# Refining a minibinder against a thioredoxin domain-containing protein

The surface this minibinder covers is a mix of loops and helices on a thioredoxin domain-containing protein from Bacteroidales. It offers neighboring arginines, a cysteine-containing segment, aromatic side chains and acidic groups.

The target sequence is: MKTLRYLLLFTASLTIASCQGKVNSQANDSSDKNSGSPVTIYYFHGEHRCPTCLAIEKETKTTFEVNLSKEAEAGTVEFEVINADEAKNQALCEKYGVYGSTLLLVKGNKTVNLTNMAFSNARRNPDQFREELANEVKKLIKG

The starting binder, 71 residues long, is: VIIIIIKYLYYRIMMRIYEYKYRYYERLIKRNNDDYYYDYYYYYEFKYEQYYSLYRKYEFKLRKLLKKALA

A model of the two together, with the target as the first chain:
């Protein structure tokens, strides 16, 4: 009963979602090229923001701004924080099979899921987290 | 029709299983709120998020199934 009531409310919101006509600017999917494609660091979070979830976002941002500052300035690395519970982000979440808290690196068709490492280290071993994240990003840049 | 009913029931069952699991870890988190620096606390947070994500996955599948059935 509660689940059905929530679905009805979401259905009404989906009707309004047609107002979110987000233009999908990605016109061409050149799936087999890793050169020239930036590495995007995605941190997906839900509406529930646990202390470790907040630490992951904070330390990932620090890694992007400090450890990867050259790559960020060059446009070789990008950082996006995505609320996975927002309707406007459903298509992106479905694309990567993400439905909650996830740290994901994407370059073209390659993905690296670092969620387990992030939960293990971001709060407890932040220096190790930043080093490992930066290394994984740089490794993905090389291909 | 029968395939749709089977999928509906399957998604509902999976949602109930994963809801039970994420609520279990939610209770462990609340019970250990004062100890959030300990190793087991971050593990409970991770399991909560993992099972909540799985619950959401099947919620999306159910929503898509119902939208398709009504179209």
């Amino acid at each position: 009963m509660k689940t059905l009531r929530y679905l009805l409310l979401f259905t009404a919101s989906l009707t309004i979602a047609s107002c979110q006509g987000k233009v999908n600017s990605q016109a061409n999917d050149s799936s087999d090229k890793n050169s020239g494609s930036p590495v995007t660091i995605y941190y997906f979070h839900g509406e529930h923001r646990c202390p470790t979830c907040l630490a992951i976002e904070k330390e990932t941002k620090t890694t992007f701004e400090v450890n990867l500052s050259k790559e960020a300035e060059a446009g070789t690395v990008e950082f996006e924080v995505i609320n996975a519970d927002e309707a406007k982000n459903q298509a992106l979440c479905e694309k990567y099979g993400v439905y909650g808290s996830t740290l994901l690196l994407v370059k073209g068709n390659k993905t690296v899921n670092l969620t387990n490492m992030a939960f293990s280290n971001a709060r407890r071993n932040p220096d190790q987290f930043r080093e490992e994240l930066a290394n994984e990003v740089k490794k993905l840049i090389k291909g | 029709v029968i395939i749709i009913i089977i999928k509906y029931l399957y998604y509902r069952i999976m949602m109930r299983i994963y809801e039970y699991k994420y609520r279990y870890y939610e209770r462990l988190i609340k019970r250990n709120n004062d100890d959030y620096y300990y190793d087991y606390y971050y593990y409970y947070e991770f399991k909560y998020e993992q099972y909540y994500s799985l619950y959401r996955k099947y919620e999306f599948k159910l929503r898509k199934l119902l939208k398709k059935a009504l179209a």

The binder lies against this surface mainly through its second helix. The early part of that helix faces target Arg123 and Arg124, the middle crosses target Cys50, Thr52 and Phe119, and the later turns reach target Asp85, Tyr99 and Glu94.

Every structure and every effect on binding described here is a computed prediction, not a measurement. Each variant is made from the best design so far, called the incumbent, and is compared with it. Substitutions always refer to the binder.

1. The substitution p.Asp39Glu is computed to be neutral. Binder Asp39, early in the second helix, forms a salt bridge with target Arg124. Glutamate keeps the charge but is longer by a methylene group, and it only grazes that arginine as the binder shifts. Losing the bridge at no evident cost suggests that it contributes little. The starting design remains the incumbent.

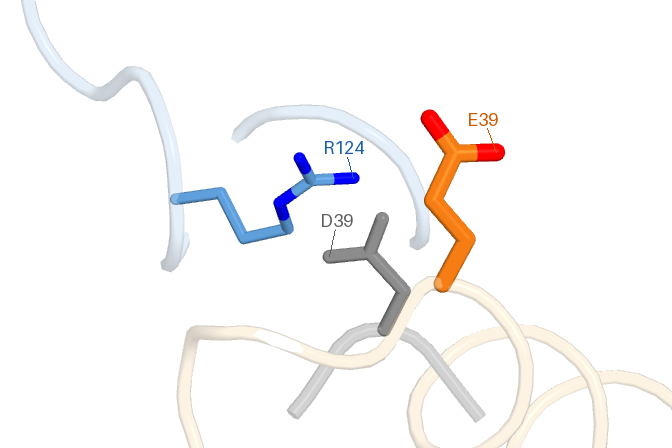
The p.Asp39Glu site beside target Arg124, with the old side chain in gray, the new one in orange and the target in blue. Throughout, dashed lines are the polar contacts of just the one model drawn; only those that persist from model to model count as bonds in the text.

2. With p.Phe60Ile, predicted binding is essentially unchanged. Binder Phe60, late in the second helix, rests against target Tyr99, and isoleucine does the same, so an aliphatic side chain seems able to replace the ring. Elsewhere, binder Glu45 and Phe46 pick up contacts with target Phe119 and Thr115, respectively, while binder Tyr36 loses its backbone hydrogen bond to target Arg123. The substitution is not kept.

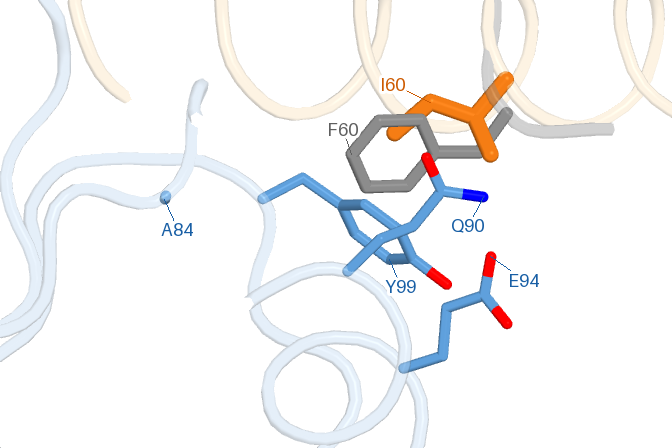
The p.Phe60Ile site with target Ala84, Gln90, Glu94 and Tyr99.

3. Combining p.Tyr36Phe + p.Tyr52Leu + p.Ser53His brings a large predicted loss. In the incumbent, the binder's loop residue Tyr36 contacts target Arg123, and binder Tyr52 lightly brushes target Asp85. Binder Ser53 sits against target Tyr99 and hydrogen-bonds to the backbone of target Gly100. The variant cannot be placed reliably on the target, so its contacts are unknown. Histidine may be too bulky for a site so near the target's backbone, but its effect cannot be separated from the others. The incumbent stays.

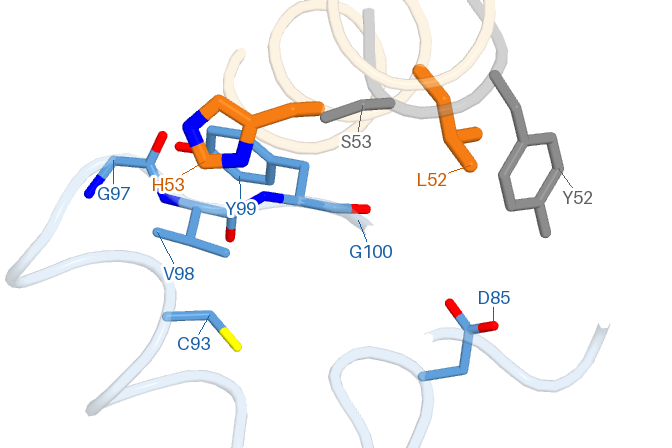
The p.Ser53His and p.Tyr52Leu sites, overlaid on the incumbent complex near target Asp85, Tyr99 and Gly100.

4. The variant p.Tyr42Ser + p.Glu45Trp + p.Lys57Tyr is computed to be strongly unfavorable. Binder Tyr42 had covered target Phe119, Ser120 and Arg124, and binder Lys57 had lain against target Tyr99. Binder Glu45 had touched target Cys50, hydrogen-bonded to target Thr52 and paired with target Arg123. No dependable arrangement emerges after the change. Replacing a well-connected carboxylate with a large ring is a plausible cause, though any of the substitutions could be responsible. None is carried forward.

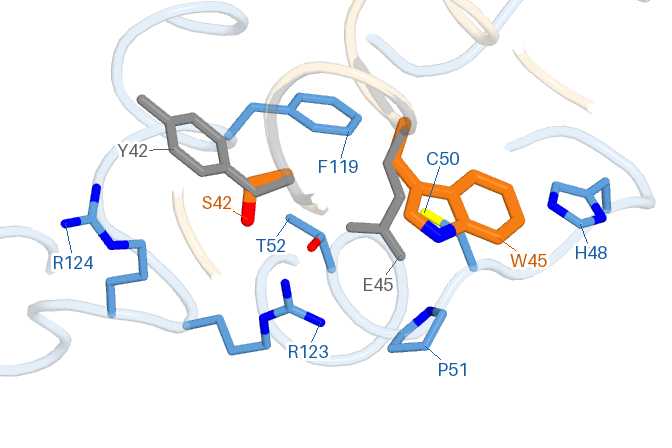
The p.Glu45Trp and p.Tyr42Ser sites, overlaid on the incumbent complex near target Cys50, Thr52, Phe119, Arg123 and Arg124.

5. Neither a predicted gain nor a loss follows from p.Lys67Gln. Binder position 67 lies near the end of the second helix, where neither side chain keeps hold of the target. The binder shifts and its Tyr36 lets go of target Arg123, which hints that this loop contact is dispensable. The incumbent is retained.

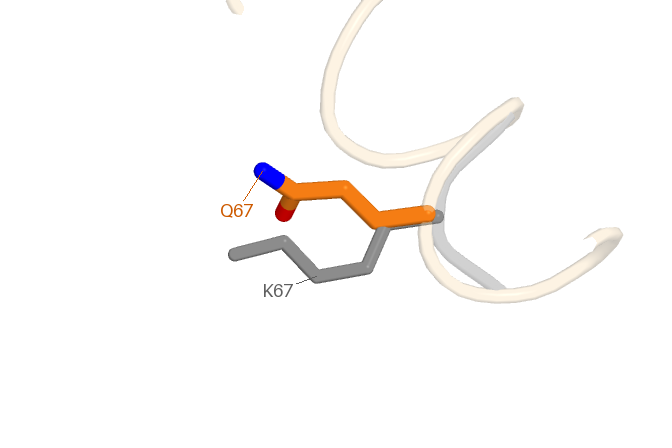
The p.Lys67Gln site, with the earlier binder overlaid on the new arrangement and no target residue close enough to draw.

6. Together, p.Glu49Arg + p.Leu62Tyr + p.Lys67Ala are computed to make little difference. Binder Glu49, in the middle of the helix, contacts target Cys53, Ser101 and Phe119 and hydrogen-bonds to that serine. Arginine keeps only the contact with target Phe119. Binder positions 62 and 67 have no lasting contacts before or after. As the binder moves, it gains contacts with target Pro51 and Ala84 but loses packing through its own Phe46 and Ser53. Tolerance of a charge reversal suggests that position 49 need not be acidic, although the other changes could be compensating. The variant is set aside.

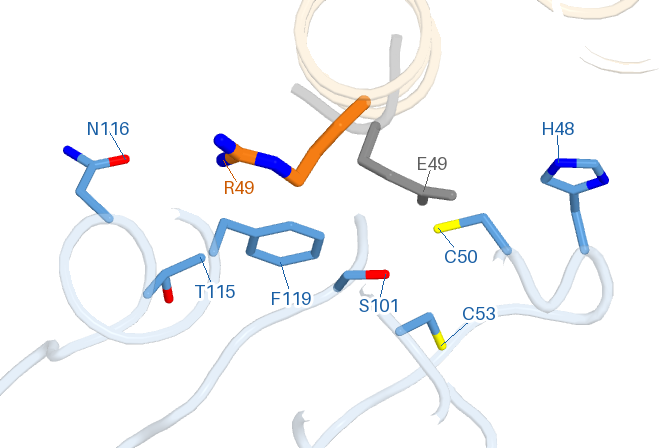
The p.Glu49Arg site with target Cys50, Cys53, Ser101 and Phe119 among its neighbors.

7. For p.Phe60Val, the prediction is about level with the incumbent. Valine preserves the contact that binder Phe60 makes with target Tyr99 and also reaches target Glu94. The binder resettles, bringing its Tyr42 against target Arg123. As with isoleucine, a smaller hydrophobic group appears sufficient but offers no advantage, and phenylalanine stays.

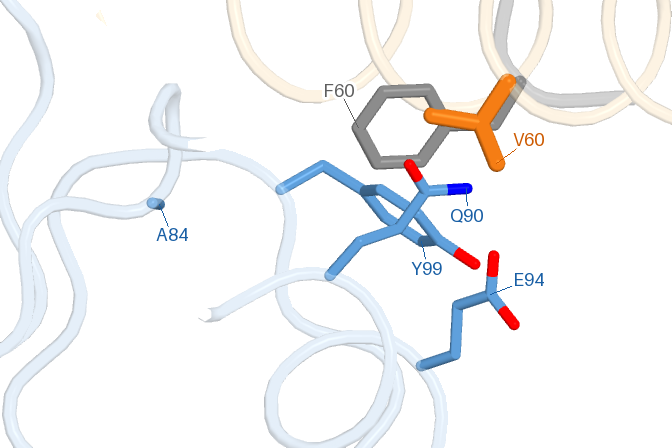
The p.Phe60Val site with target Ala84, Gln90, Glu94 and Tyr99.

8. Removing a side chain with p.Asp39Gly leaves computed binding about the same. The salt bridge to target Arg124 gives way to a marginal contact, and binder Tyr36 disengages from target Arg123. At the far end, binder Lys64 gains packing against target Glu94. Surface salt bridges often yield little because water already solvates both charges well, which could explain the tolerance of both glutamate and glycine here. The starting design is still the incumbent.

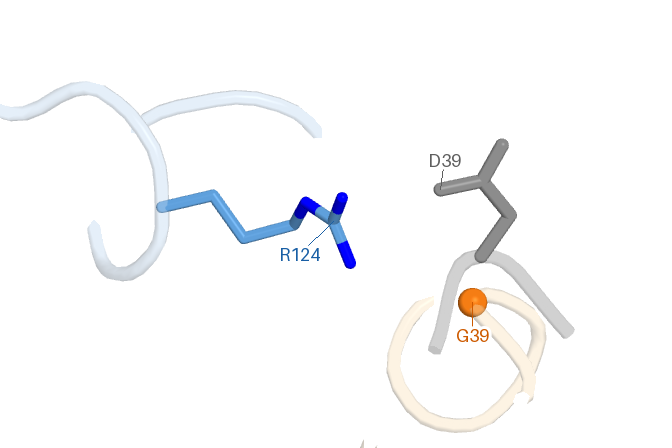
The p.Asp39Gly site beside target Arg124, with the earlier binder overlaid on the new arrangement.

9. The combination p.Ile4Val + p.Tyr42Leu + p.Tyr48Trp gives a predicted gain. Binder position 4, in the first helix, makes no sustained target contact with either side chain. Binder Leu42 gives up the tyrosine's packing and only skims target Thr52, Arg123 and Arg124. Binder Trp48 keeps the old contact with target His48 and extends to target Cys50. The binder also shifts: its Tyr38 and Tyr41 now hydrogen-bond to target Arg123, its Tyr36 leaves that residue, and its Glu49 leaves target Cys53. The broader indole ring and the new hydrogen bonds may both help, but no single substitution can be credited. This variant becomes the incumbent.

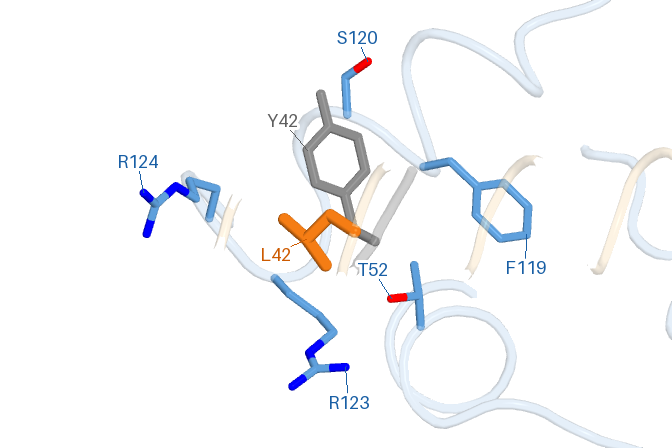
The p.Tyr42Leu site with target Thr52, Phe119, Ser120, Arg123 and Arg124.

10. The computed effect of p.Tyr38Leu + p.Phe46Tyr + p.Phe60Ile is neutral. Binder Leu38 loses the hydrogen bond to target Arg123 and hardly reaches target Arg124. Binder Tyr46 still lies against target Asn116 and Phe119 and adds a hydrogen bond to the asparagine's backbone. Binder Phe60, which in this incumbent spans target Gln90, Glu94 and Tyr99, becomes an isoleucine touching only the tyrosine. The binder shifts, and its Glu45 loses the salt bridge to target Arg123. The new bond may offset these losses, or each may matter little. The incumbent stands.

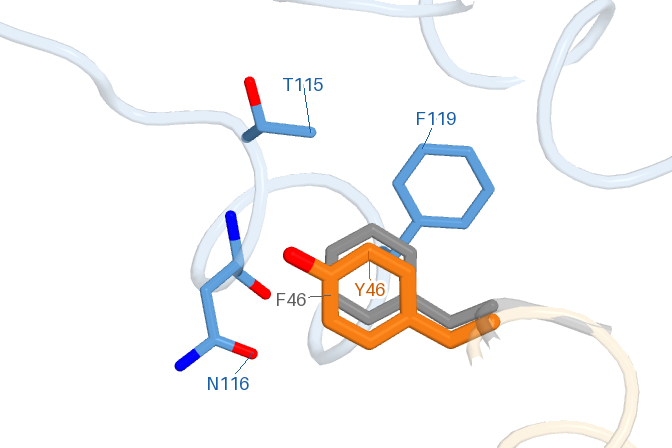
The p.Phe46Tyr site near target Thr115, Asn116 and Phe119, with the earlier binder overlaid on the new arrangement.

11. Introducing p.Asp39Glu + p.Tyr41Phe + p.Glu45Asp produces a predicted loss. Binder Glu39 retains the salt bridge to target Arg124. Binder Phe41, lacking a hydroxyl, leaves target Arg123 for target Pro51. Binder Asp45 still touches target Cys50, but trades the glutamate's bonds to target Thr52 and Arg123 for a hydrogen bond to target His48. Contacts form elsewhere with target His48, Ala84 and Asp85, while binder Phe46 parts from target Asn116. Disruption of the polar network around target Thr52 and Arg123 is a likely explanation, though the substitutions at 41 and 45 are not tested separately. The variant is dropped.

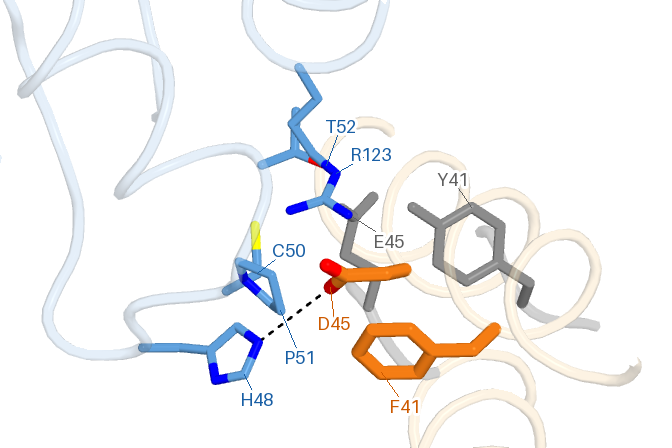
The p.Glu45Asp and p.Tyr41Phe sites with target His48, Cys50, Pro51, Thr52 and Arg123.

12. On its own, p.Tyr38Phe has no appreciable predicted effect. Binder Tyr38 hydrogen-bonds to target Arg123 and leans on target Arg124, whereas phenylalanine lies against both without the bond. Aromatic rings pack well against arginine side chains, and the hydroxyl appears unnecessary here. The incumbent keeps its tyrosine.

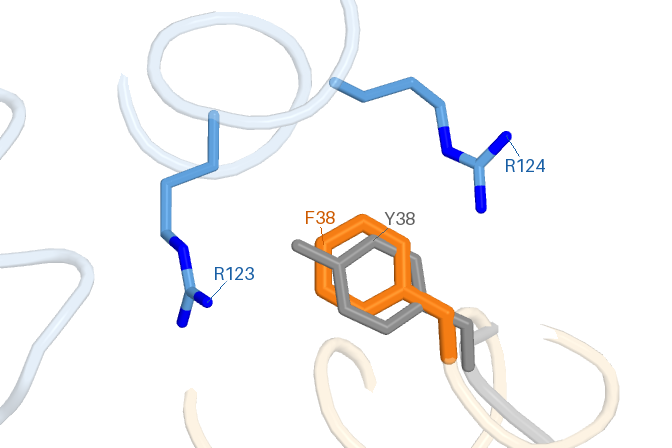
The p.Tyr38Phe site beside target Arg123 and Arg124.

13. With p.Glu49Thr + p.Arg56His + p.Lys57Val, the predicted loss is large. In the incumbent, binder Glu49 engages target Ser101 and Phe119, binder Arg56 forms a salt bridge with target Asp85, and binder Arg56 and Lys57 both rest on target Tyr99. The variant has no trustworthy modelled position. Histidine is usually uncharged and would replace the bridge poorly, while the beta-branched threonine and valine tend to weaken helices. Either effect could contribute, and the incumbent is unchanged.

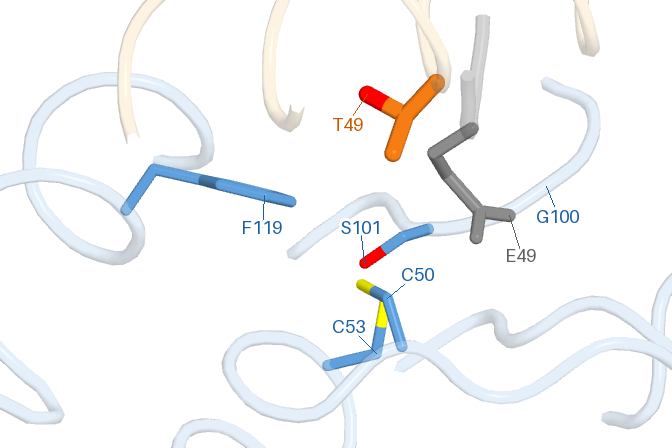
The p.Glu49Thr site with target Cys50, Cys53, Gly100, Ser101 and Phe119.

14. The substitution p.Arg56Lys is computed to be favorable. Lysine preserves the salt bridge to target Asp85 but lacks the arginine's packing against target Asp85 and Tyr99. Binder Tyr38 also loses its hydrogen bond to target Arg123. These contacts do not explain the gain, though a slimmer positive side chain may fit more comfortably. Lys56 is carried forward in the new incumbent.

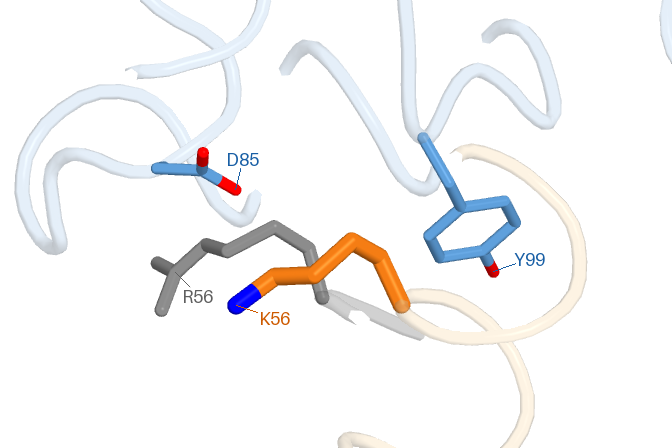
The p.Arg56Lys site with target Asp85 and Tyr99.

15. From p.Phe60Asn comes a large predicted loss. Binder Phe60 now lies along target Gln90 and Glu94, while asparagine makes only glancing contact with the glutamine. Isoleucine and valine were tolerated in earlier designs, so the likely requirement is nonpolar surface, with or without a ring. Asparagine is polar and also a poor helix former. Phenylalanine is retained.

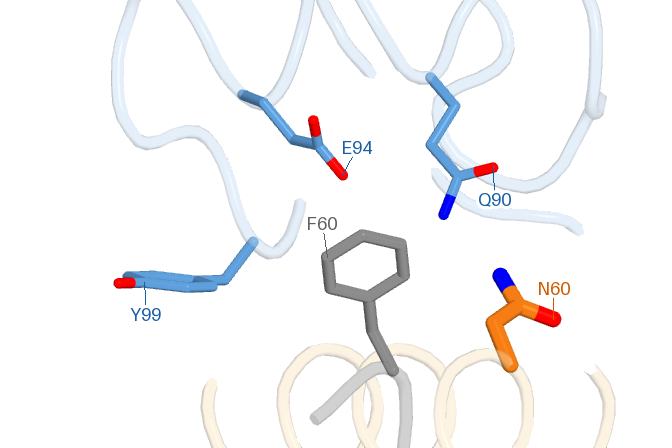
The p.Phe60Asn site with target Gln90, Glu94 and Tyr99.

16. The single change p.Lys57Phe is computed to be strongly unfavorable. Binder Lys57 lies against target Tyr99, and with phenylalanine there, no reliable complex is predicted. The ring may not fit where a flexible chain does, or the positive charge may matter. Variants 4 and 13 also replaced this lysine and fared similarly, but only this one isolates the position. The lysine stays.

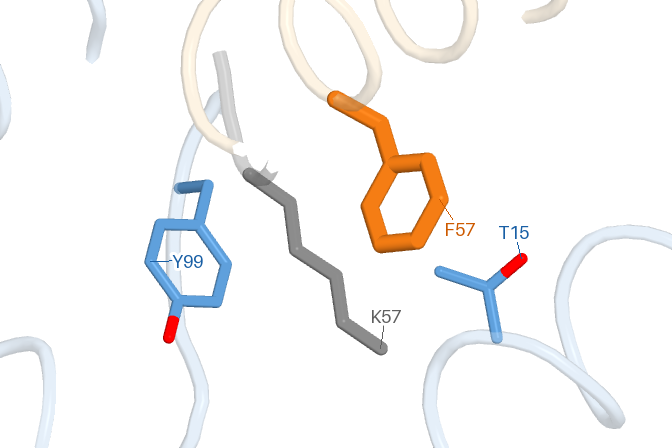
The p.Lys57Phe site, overlaid on the incumbent complex with target Thr15 and Tyr99.

17. Shortening a side chain with p.Glu49Ser yields a predicted gain. Binder Glu49 hydrogen-bonds to the side chain and backbone of target Ser101, whereas serine keeps only the contact with target Phe119. Lost bonds do not account for an improvement, but partly burying a carboxylate may cost more than those bonds repay. Arginine and threonine appeared here only alongside other substitutions, so neither tests that idea cleanly. This variant becomes the incumbent.

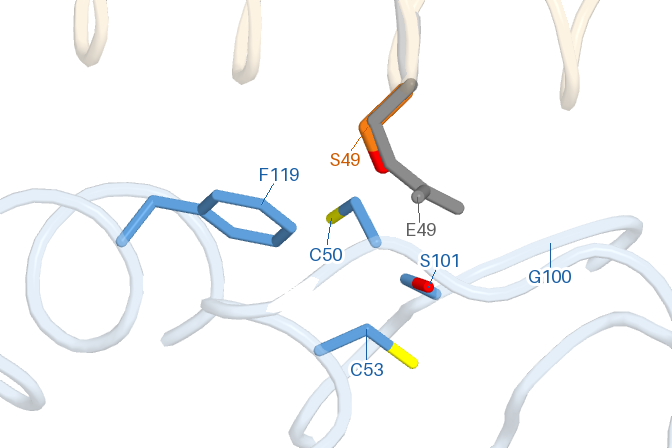
The p.Glu49Ser site with target Cys50, Cys53, Gly100, Ser101 and Phe119.

The best design overall is variant 17, which carries p.Ile4Val + p.Tyr42Leu + p.Tyr48Trp + p.Glu49Ser + p.Arg56Lys. It shows a large predicted gain over the start, and its interface is modelled with confidence.

Its sequence is: VIIVIIKYLYYRIMMRIYEYKYRYYERLIKRNNDDYYYDYYLYYEFKWSQYYSLYKKYEFKLRKLLKKALA

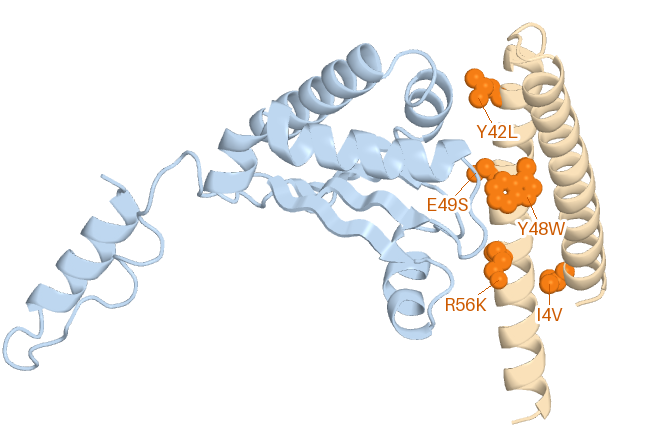
The whole final complex, with the target in pale blue, the binder in pale orange and the side chains that differ from the start as orange spheres.

For this target, the predictions favor a helix that places polar and hydrophobic groups in turn along the surface. Near target Thr52 and Arg123, they favor keeping binder Glu45 and Tyr41, although both were changed only in combinations. In the middle, the favored design sets binder Phe46 against target Asn116 and Phe119, and binder Trp48, adopted together with Leu42 and Val4, across target His48, Arg49 and Cys50. A small, neutral serine is preferred to glutamate at binder position 49. Binder Tyr52 hydrogen-bonds to target Glu47 and Asp85, binder Ser53 to target Gly100, and binder Glu19, from the first helix, to target His48, but none of these was tested alone.

The clearest predicted preferences lie farther along the binder: lysine at 56 to pair with target Asp85, lysine at 57 against target Tyr99, and a hydrophobic side chain at 60 beside target Gln90 and Glu94. Binder positions 38, 39 and 67 appear more forgiving. The predictions argue against phenylalanine at binder position 57 and asparagine at 60 and, less certainly, against adding bulk at 53 or disturbing the polar contacts of 41 and 45.